Engineer: The target is a bacterial molybdopterin synthase sulfur carrier subunit, and the binder is a 94-residue minibinder.

Target sequence: MRVIVEMYGPLQRYNKDGQRRAELDIEEDVTVRDLLVKLGMDMDEPWNAGLNGTLADPSDKLSEGSLLVVFPPMAGG

Starting binder: SSPALILLAFLNPGSGYKPVRDTAKKILKGDGNAVEELEALRDEADRQAKETDDEYLAAAYVSLKFFAQAIIDRIRSGKMSEESFNKLVKQFFQ

Predicted starting complex, target first:
């Protein structure tokens, strides 16, 4: 299935070719956490995600045409 | 931790994010239409994230956008009222 991944701040380095926005073709039945691990993120690195405009849980499943936005925790905290 | 508390900590009066400053001030007063004010914050943060070349500033605006949306969602689903949100704002900054 096809998904779009946007990554912000230092997390951008894990995206395809270090791009802010990349289109990926992935297997079905993949969660947010599964995809980030496949991209090379260590899960003890802090992150937040939005899935299709709303905050996402790591266990939320991706679907065809999903927009996943990955960003670091707020800098003030 | 609660999305509301995270957003409020980020928006404190010392925030230097000029394009959202006036909207943040309205929210931090805790006596207005919270959903309209949060929607304005979300929409301006979305515009700024797309327009800036600064990678870290873009990340900050993306965070503002998604946490504002999270609170809007809680209010619209009935998990929180606008009054409860405004009361939390006033307690947070006393």
């Amino acid at each position: 299935m096809r998904v779009i991944v946007e990554m912000y701040g230092p997390l951008q380095r894990y995206n395809k070719d270090g791009q802010r926005r990349a289109e990926l073709d992935i297997e079905e039945d993949v969660t947010v956490r599964d995809l980030l691990v496949k991209l090379g993120m260590d899960m003890d690195e802090p992150w937040n995600a939005g899935l299709n405009g709303t905050l996402a849980d790591p266990s939320d499943k991706l679907s065809e045409g999903s927009l996943l936005v990955v960003f670091p925790p707020m800098a003030g905290g | 931790s609660s999305p509301a508390l995270i957003l409020l900590a980020f928006l404190n009066p010392g925030s230097g994010y000029k394009p959202v400053r006036d909207t943040a001030k309205k929210i931090l007063k805790g006596d207005g239409n919270a959903v309209e004010e949060l929607e304005a914050l979300r929409d301006e943060a979305d515009r700024q994230a797309k327009e800036t070349d600064d990678e870290y500033l873009a990340a900050a605006y993306v965070s503002l956008k998604f946490f504002a949306q999270a609170i809007i969602d809680r209010i619209r689903s009935g998990k929180m009222s606008e009054e409860s949100f405004n009361k939390l704002v006033k307690q947070f900054f006393q």

Where is the site?

Analyst: It spans strand residues Y8, V69 and F71 and loops bearing L55, P72 and M74, covered mainly by the binder's helix 4. Every structure and binding effect here is computed, not measured.

Engineer: What do V62A and F66L, written V62->A and F66->L, do in helix 4?

Analyst: The modelled interface deteriorates sharply, leaving no reliable placement. In the parent sequence, V62 rests against target Y8 and F71, while F66 covers G50, G53 to L55, V69 and F71. Shrinking both probably strips away central hydrophobic packing.

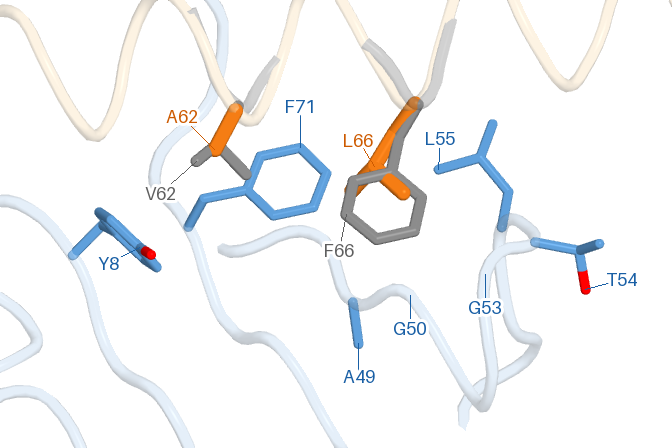
F66->L and V62->A overlaid on the earlier pose near Y8, L55 and F71, with old side chains gray, new ones orange and target residues blue. Here and below, any dashes link polar atoms that lie close in one sampled model; a bond that most other predictions lack is treated as absent in the text.

Engineer: What about L11->M, K18->L and F92->M?

Analyst: This is a better predicted binder and becomes the parent sequence. These positions, in helices 1, 2 and 5, make no lasting target contact before or after, so contacts don't explain the gain.

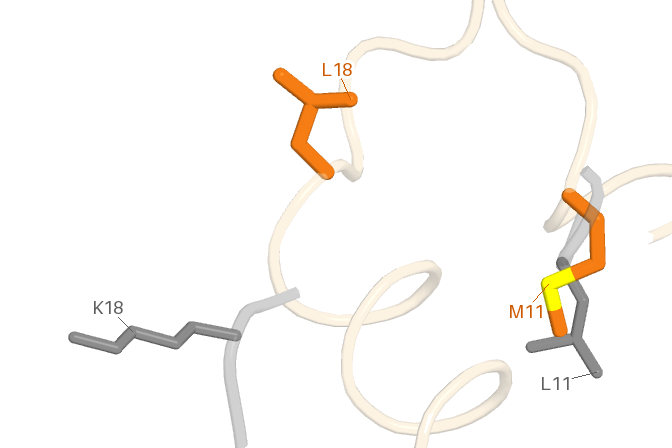
L11->M and K18->L, with no target residue nearby.

Engineer: And V62->A with A70->T?

Analyst: It is predicted to bind far more weakly, with no dependable pose. Alanine may leave a hollow beside target Y8 and F71, and branched threonine may crowd target L55, which binder A70 touches.

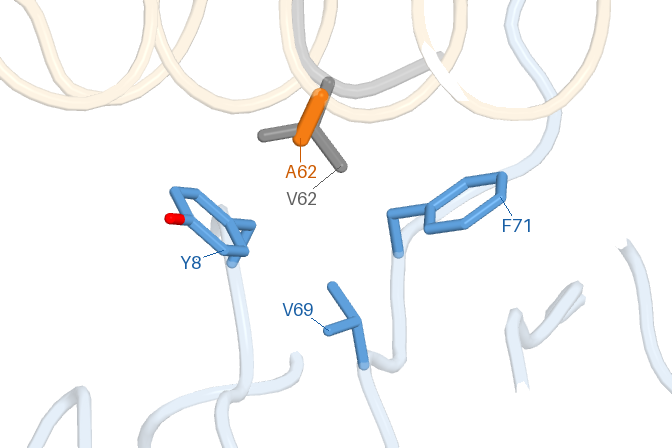
V62->A beside target Y8, V69 and F71.

Engineer: How do A59->E and F93->Y fare?

Analyst: The modelled interface improves, and both are carried forward. Binder E59 keeps alanine's contact with target P72 but not Y8, while Y93, in the tail, newly reaches target M74 and A75. The binder repositions, adding contacts from Q69 to target T54, M92 to L55, and Q91's backbone to N48. Engaging the tail plausibly helps, though neither substitution is isolated.

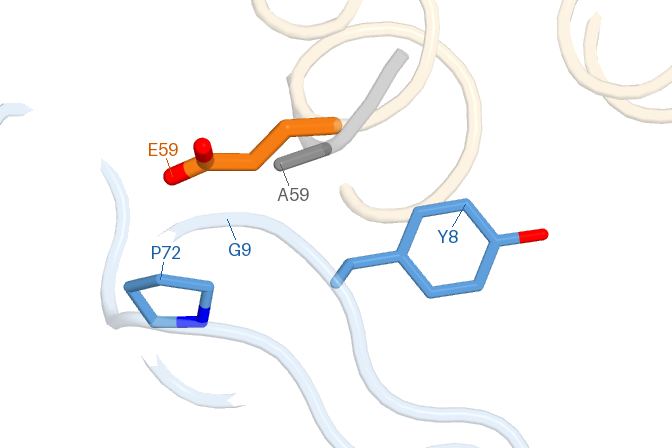
A59->E beside target Y8, G9 and P72.

Engineer: What comes of E59->I, Q91->E and Q94->E?

Analyst: Predicted binding is about unchanged, so the parent sequence stays. Binder I59 adds target G9 and M74 to its P72 contact, but both new glutamates let go of the target, losing hydrogen bonds to N48. Gains and losses may cancel.

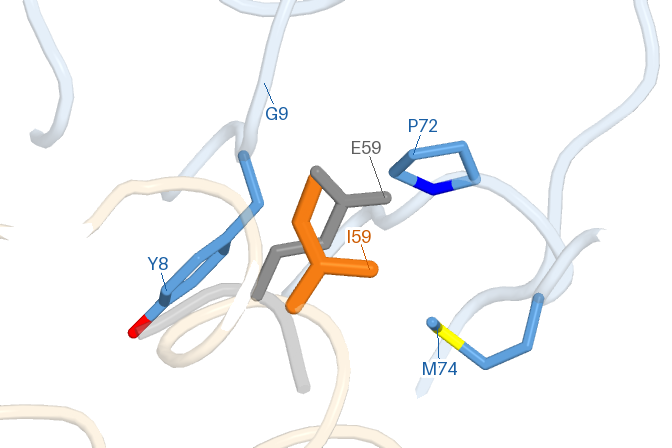
E59->I among target Y8, G9, P72 and M74.

Engineer: And L8->E in helix 1 with D31->N in a loop?

Analyst: That is a poorer predicted binder. Neither position touches the target, yet the binder moves, losing E55's salt bridge to target R20, Q91's backbone bond to N48 and M92's contact with L55.

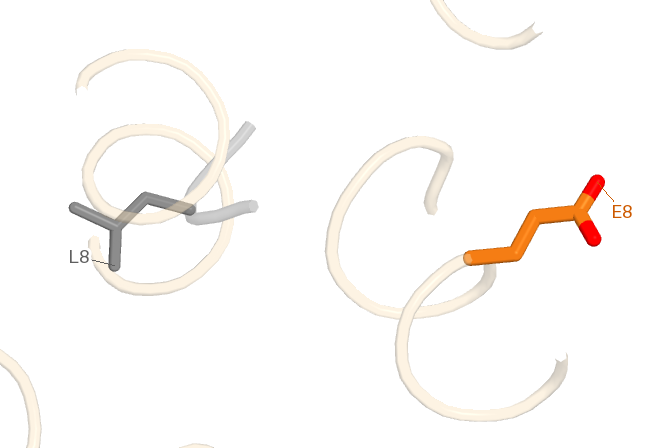
L8->E, with the old binder overlaid on the new pose and no target residue nearby.

Engineer: What happens with S63->A, A70->P and Q94->R?

Analyst: The modelled interface deteriorates greatly. Binder A63 still meets target F71 and M74, and P70 still meets L55, but proline lacks a backbone NH and may distort helix 4. R94 only grazes target P46 and P73, giving up glutamine's hydrogen bonds to W47 and N48.

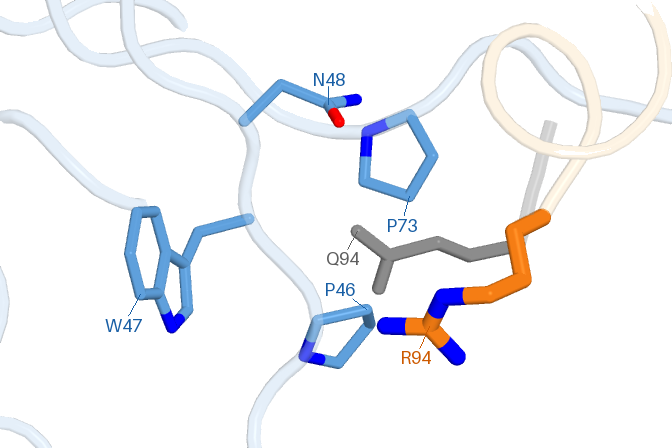
Q94->R near target P46, W47, N48 and P73.

Engineer: How about L8->E with S15->A in helix 2?

Analyst: It is predicted to bind more weakly. Both positions lie off the interface, but the binder settles differently and its M92 leaves target L55 and F71.

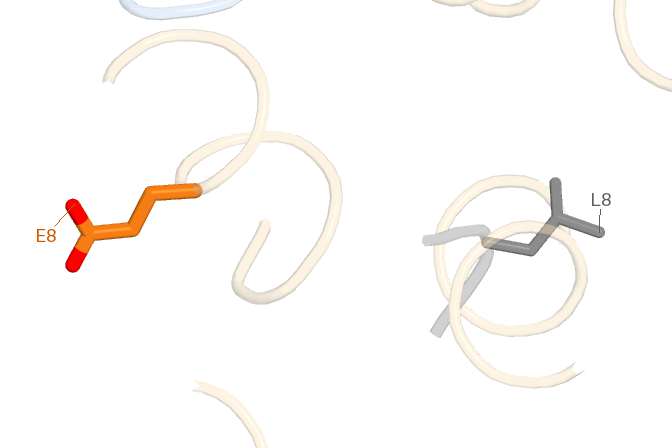
L8->E in the new pose, with the old binder superimposed and no target residue in range.

Engineer: And L8->E with Y56->E in helix 4?

Analyst: Again a poorer predicted binder. Neither residue holds the target, yet the salt bridge to target R20 and binder M92's contact with L55 disappear. All three L8->E designs alter the pose, suggesting that a charge there disturbs the binder's own packing.

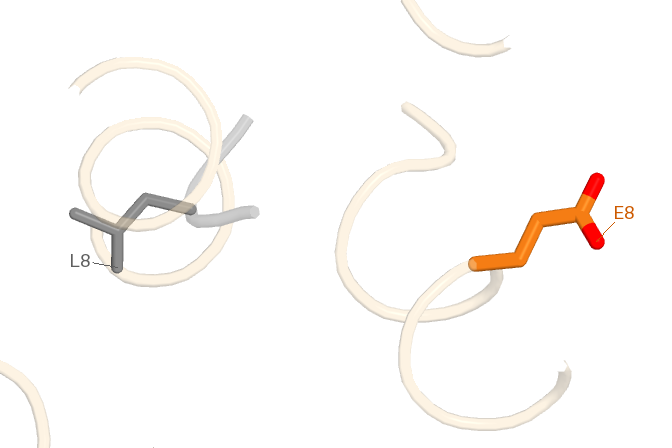
L8->E away from the target, with the old binder laid over the new pose.

Engineer: What do V62->L, D73->H and Y93->F give?

Analyst: A much poorer predicted binder, without a trustworthy placement. Binder D73 only brushes target T54, and Y93 lies against M74 and A75. Since designs with alanine at 62 also lose their pose, the space by target Y8 and F71 may fit valine closely, though other substitutions always accompany the change.

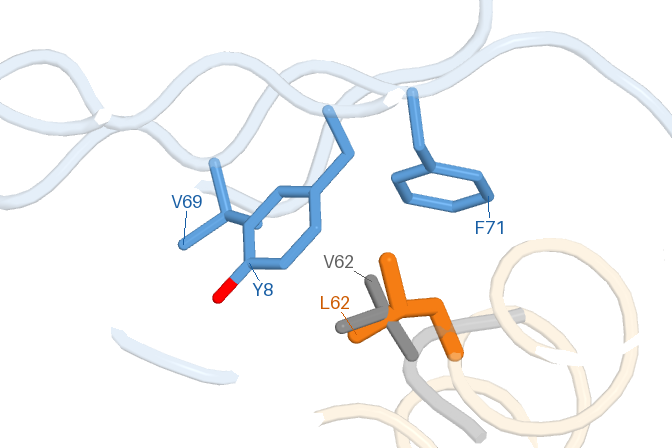
V62->L beside target Y8, V69 and F71.

Engineer: How do E59->Y and F67->Y compare?

Analyst: The modelled interface deteriorates. Binder Y59 adds target Y8 and G9 to its P72 contact, but Y67 loses phenylalanine's hold on target M74. The extra hydroxyl may suit that nonpolar spot poorly.

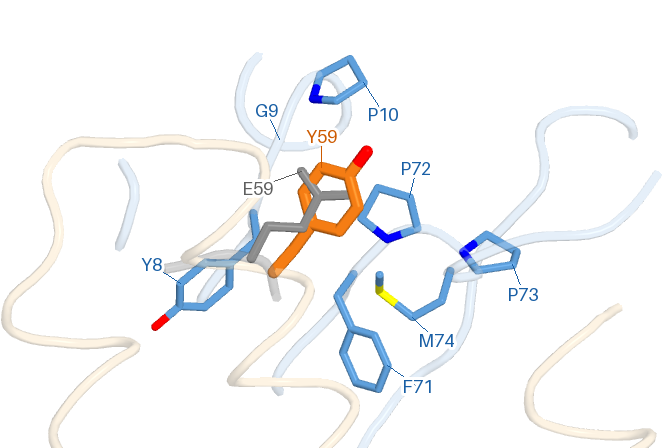
E59->Y near target Y8, G9, P72 and M74.

Engineer: What about P19->K in helix 2 and A58->K in helix 4?

Analyst: This design is predicted to bind more tightly and becomes the parent sequence. Binder K58 keeps the contact with target Y8 and extends to R20, despite their like charges. Binder Y56 and E59 gain target M74, although Q91 and Q94 each lose a hydrogen bond. Lysine's long chain may add packing, while K19, away from the target, may steady its helix by replacing proline.

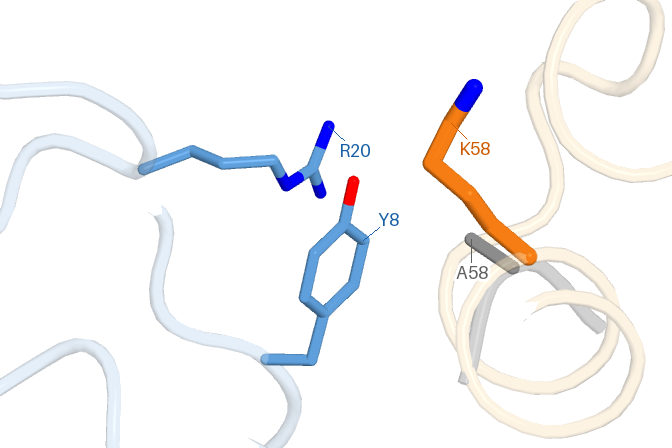
A58->K beside target Y8 and R20.

Engineer: And E59->D, F66->Y and Y93->M?

Analyst: Predicted binding weakens. Binder Y66 keeps phenylalanine's contacts, and M93 touches target M74 and G76. The shorter D59 hydrogen-bonds to target G9's backbone but leaves P72 and M74, a loss of packing that may matter.

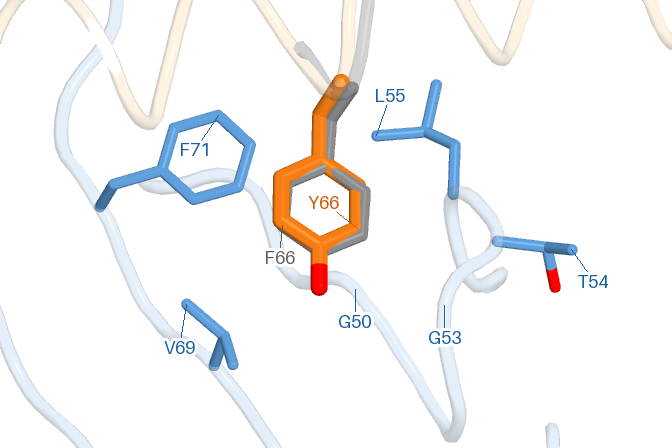
F66->Y near target G50, G53, T54, V69 and F71.

Engineer: What do S63->T and Q94->I change?

Analyst: The modelled interface is about as good, and neither is kept. Binder T63 meets target F71 and M74 as serine does. I94 adds target A75 and retains the backbone bond to M74, which needs no particular side chain.

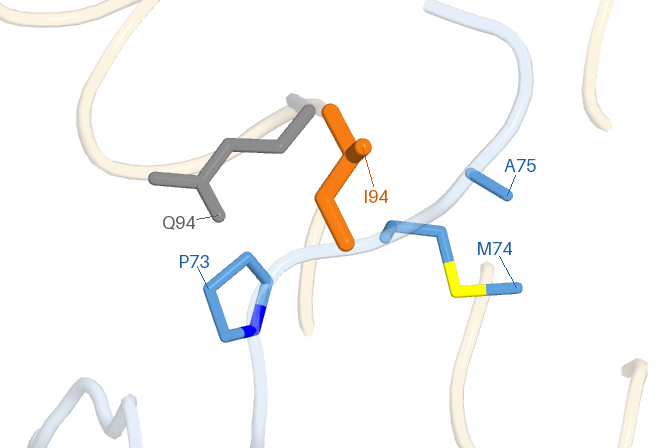
Q94->I beside target P73, M74 and A75.

Engineer: How do E55->I, Q69->E and A70->H do?

Analyst: They make a far poorer predicted binder. Binder I55 touches target Y8 and R20 but cannot form the salt bridge, and E69 only skims T54. H70 still meets target L55, though its ring may be too bulky there.

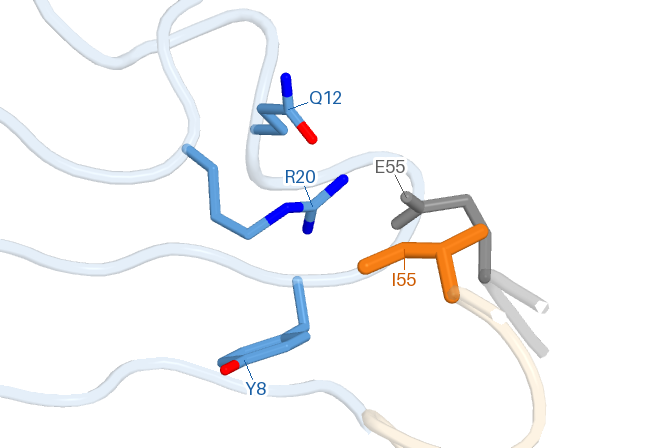
E55->I near target Y8, Q12 and R20.

Engineer: And F66->I with Q91->M?

Analyst: Predicted binding holds roughly level, leaving the parent sequence in place. Binder I66 keeps target G50, G53 and F71, exchanging T54 and V69 for L55, while M91 bonds to N48 through its backbone. Position 66 apparently needs no aromatic ring.

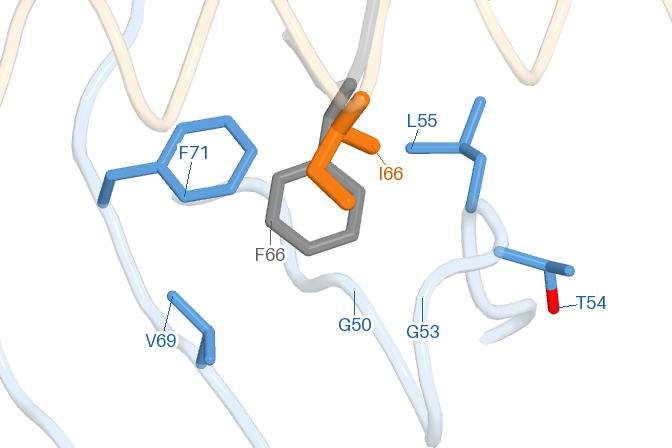
F66->I near target G50, G53, L55 and F71.

Engineer: What follows from K58->N and M92->I?

Analyst: The modelled interface deteriorates. Binder N58 replaces the like-charge pairing with a hydrogen bond to target R20, but no longer packs there. I92 keeps target L55 and loses F71, perhaps lacking methionine's reach.

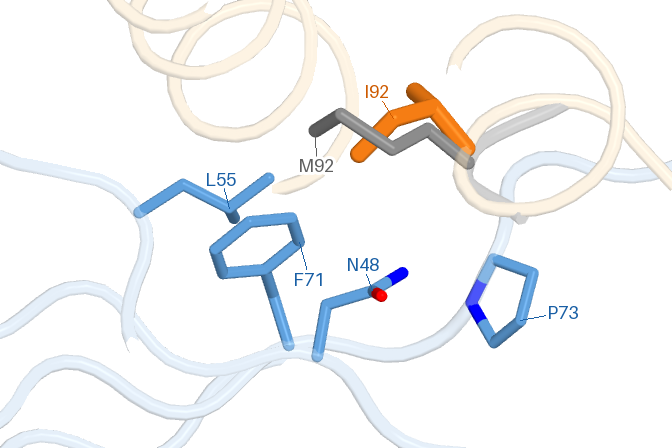
M92->I near target N48, L55, F71 and P73.

Engineer: And D73->Q with M92->Y?

Analyst: It is predicted to bind much more weakly. Binder Q73 sits more closely against target T54, but Y92 loses both L55 and F71, keeping just the backbone bond to M74. A rigid ring probably cannot fit where flexible methionine does.

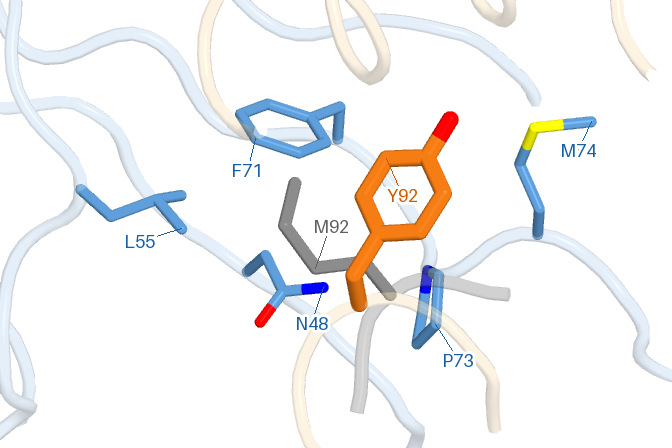
M92->Y near target L55, F71 and M74.

Engineer: What about Y93->L and Q94->K?

Analyst: This is a poorer predicted binder. Binder L93 still touches target M74, and K94 keeps the backbone bond but loses P73. Binder Y56 and E59 also leave M74, so reduced packing on that loop may be responsible.

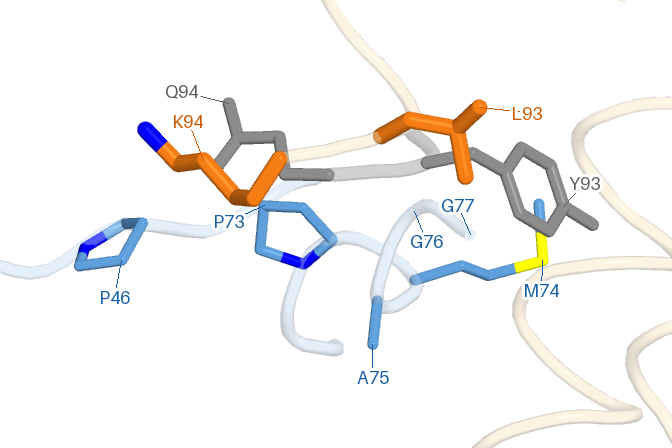
Q94->K and Y93->L along target P73 to G77.

Engineer: Which design comes out best?

Analyst: The one with L11->M, K18->L, P19->K, A58->K, A59->E, F92->M and F93->Y, a far better predicted binder than the start.

Its sequence: SSPALILLAFMNPGSGYLKVRDTAKKILKGDGNAVEELEALRDEADRQAKETDDEYLKEAYVSLKFFAQAIIDRIRSGKMSEESFNKLVKQMYQ

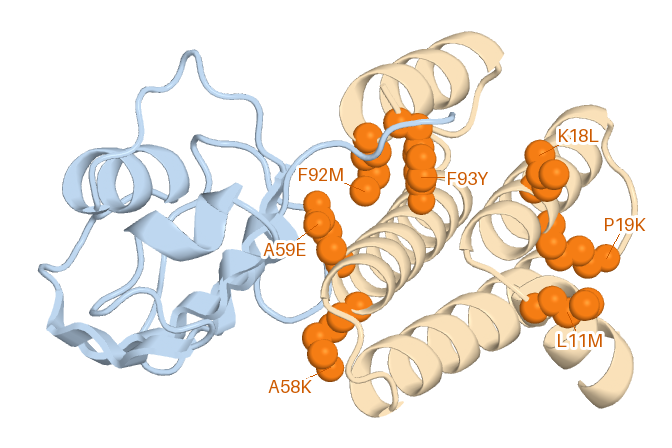
The final complex, with the target pale blue, the binder pale orange and changed side chains as orange spheres.

Engineer: So what does this target want?

Analyst: The predictions favor a hydrophobic center on helix 4: valine at 62 against target Y8 and F71, phenylalanine or isoleucine at 66, serine or threonine at 63, and alanine at 70 against L55. Around it, they favor E55 paired with target R20, long side chains at 58 and 59, flexible M92 reaching L55 and F71, and Y93 on M74, with the tail's backbone bonded to that residue.

They disfavor resizing 62, putting proline or larger residues at 70, branching or rings at 92, and glutamate at binder position 8. Because substitutions always come in groups, each preference remains an inference.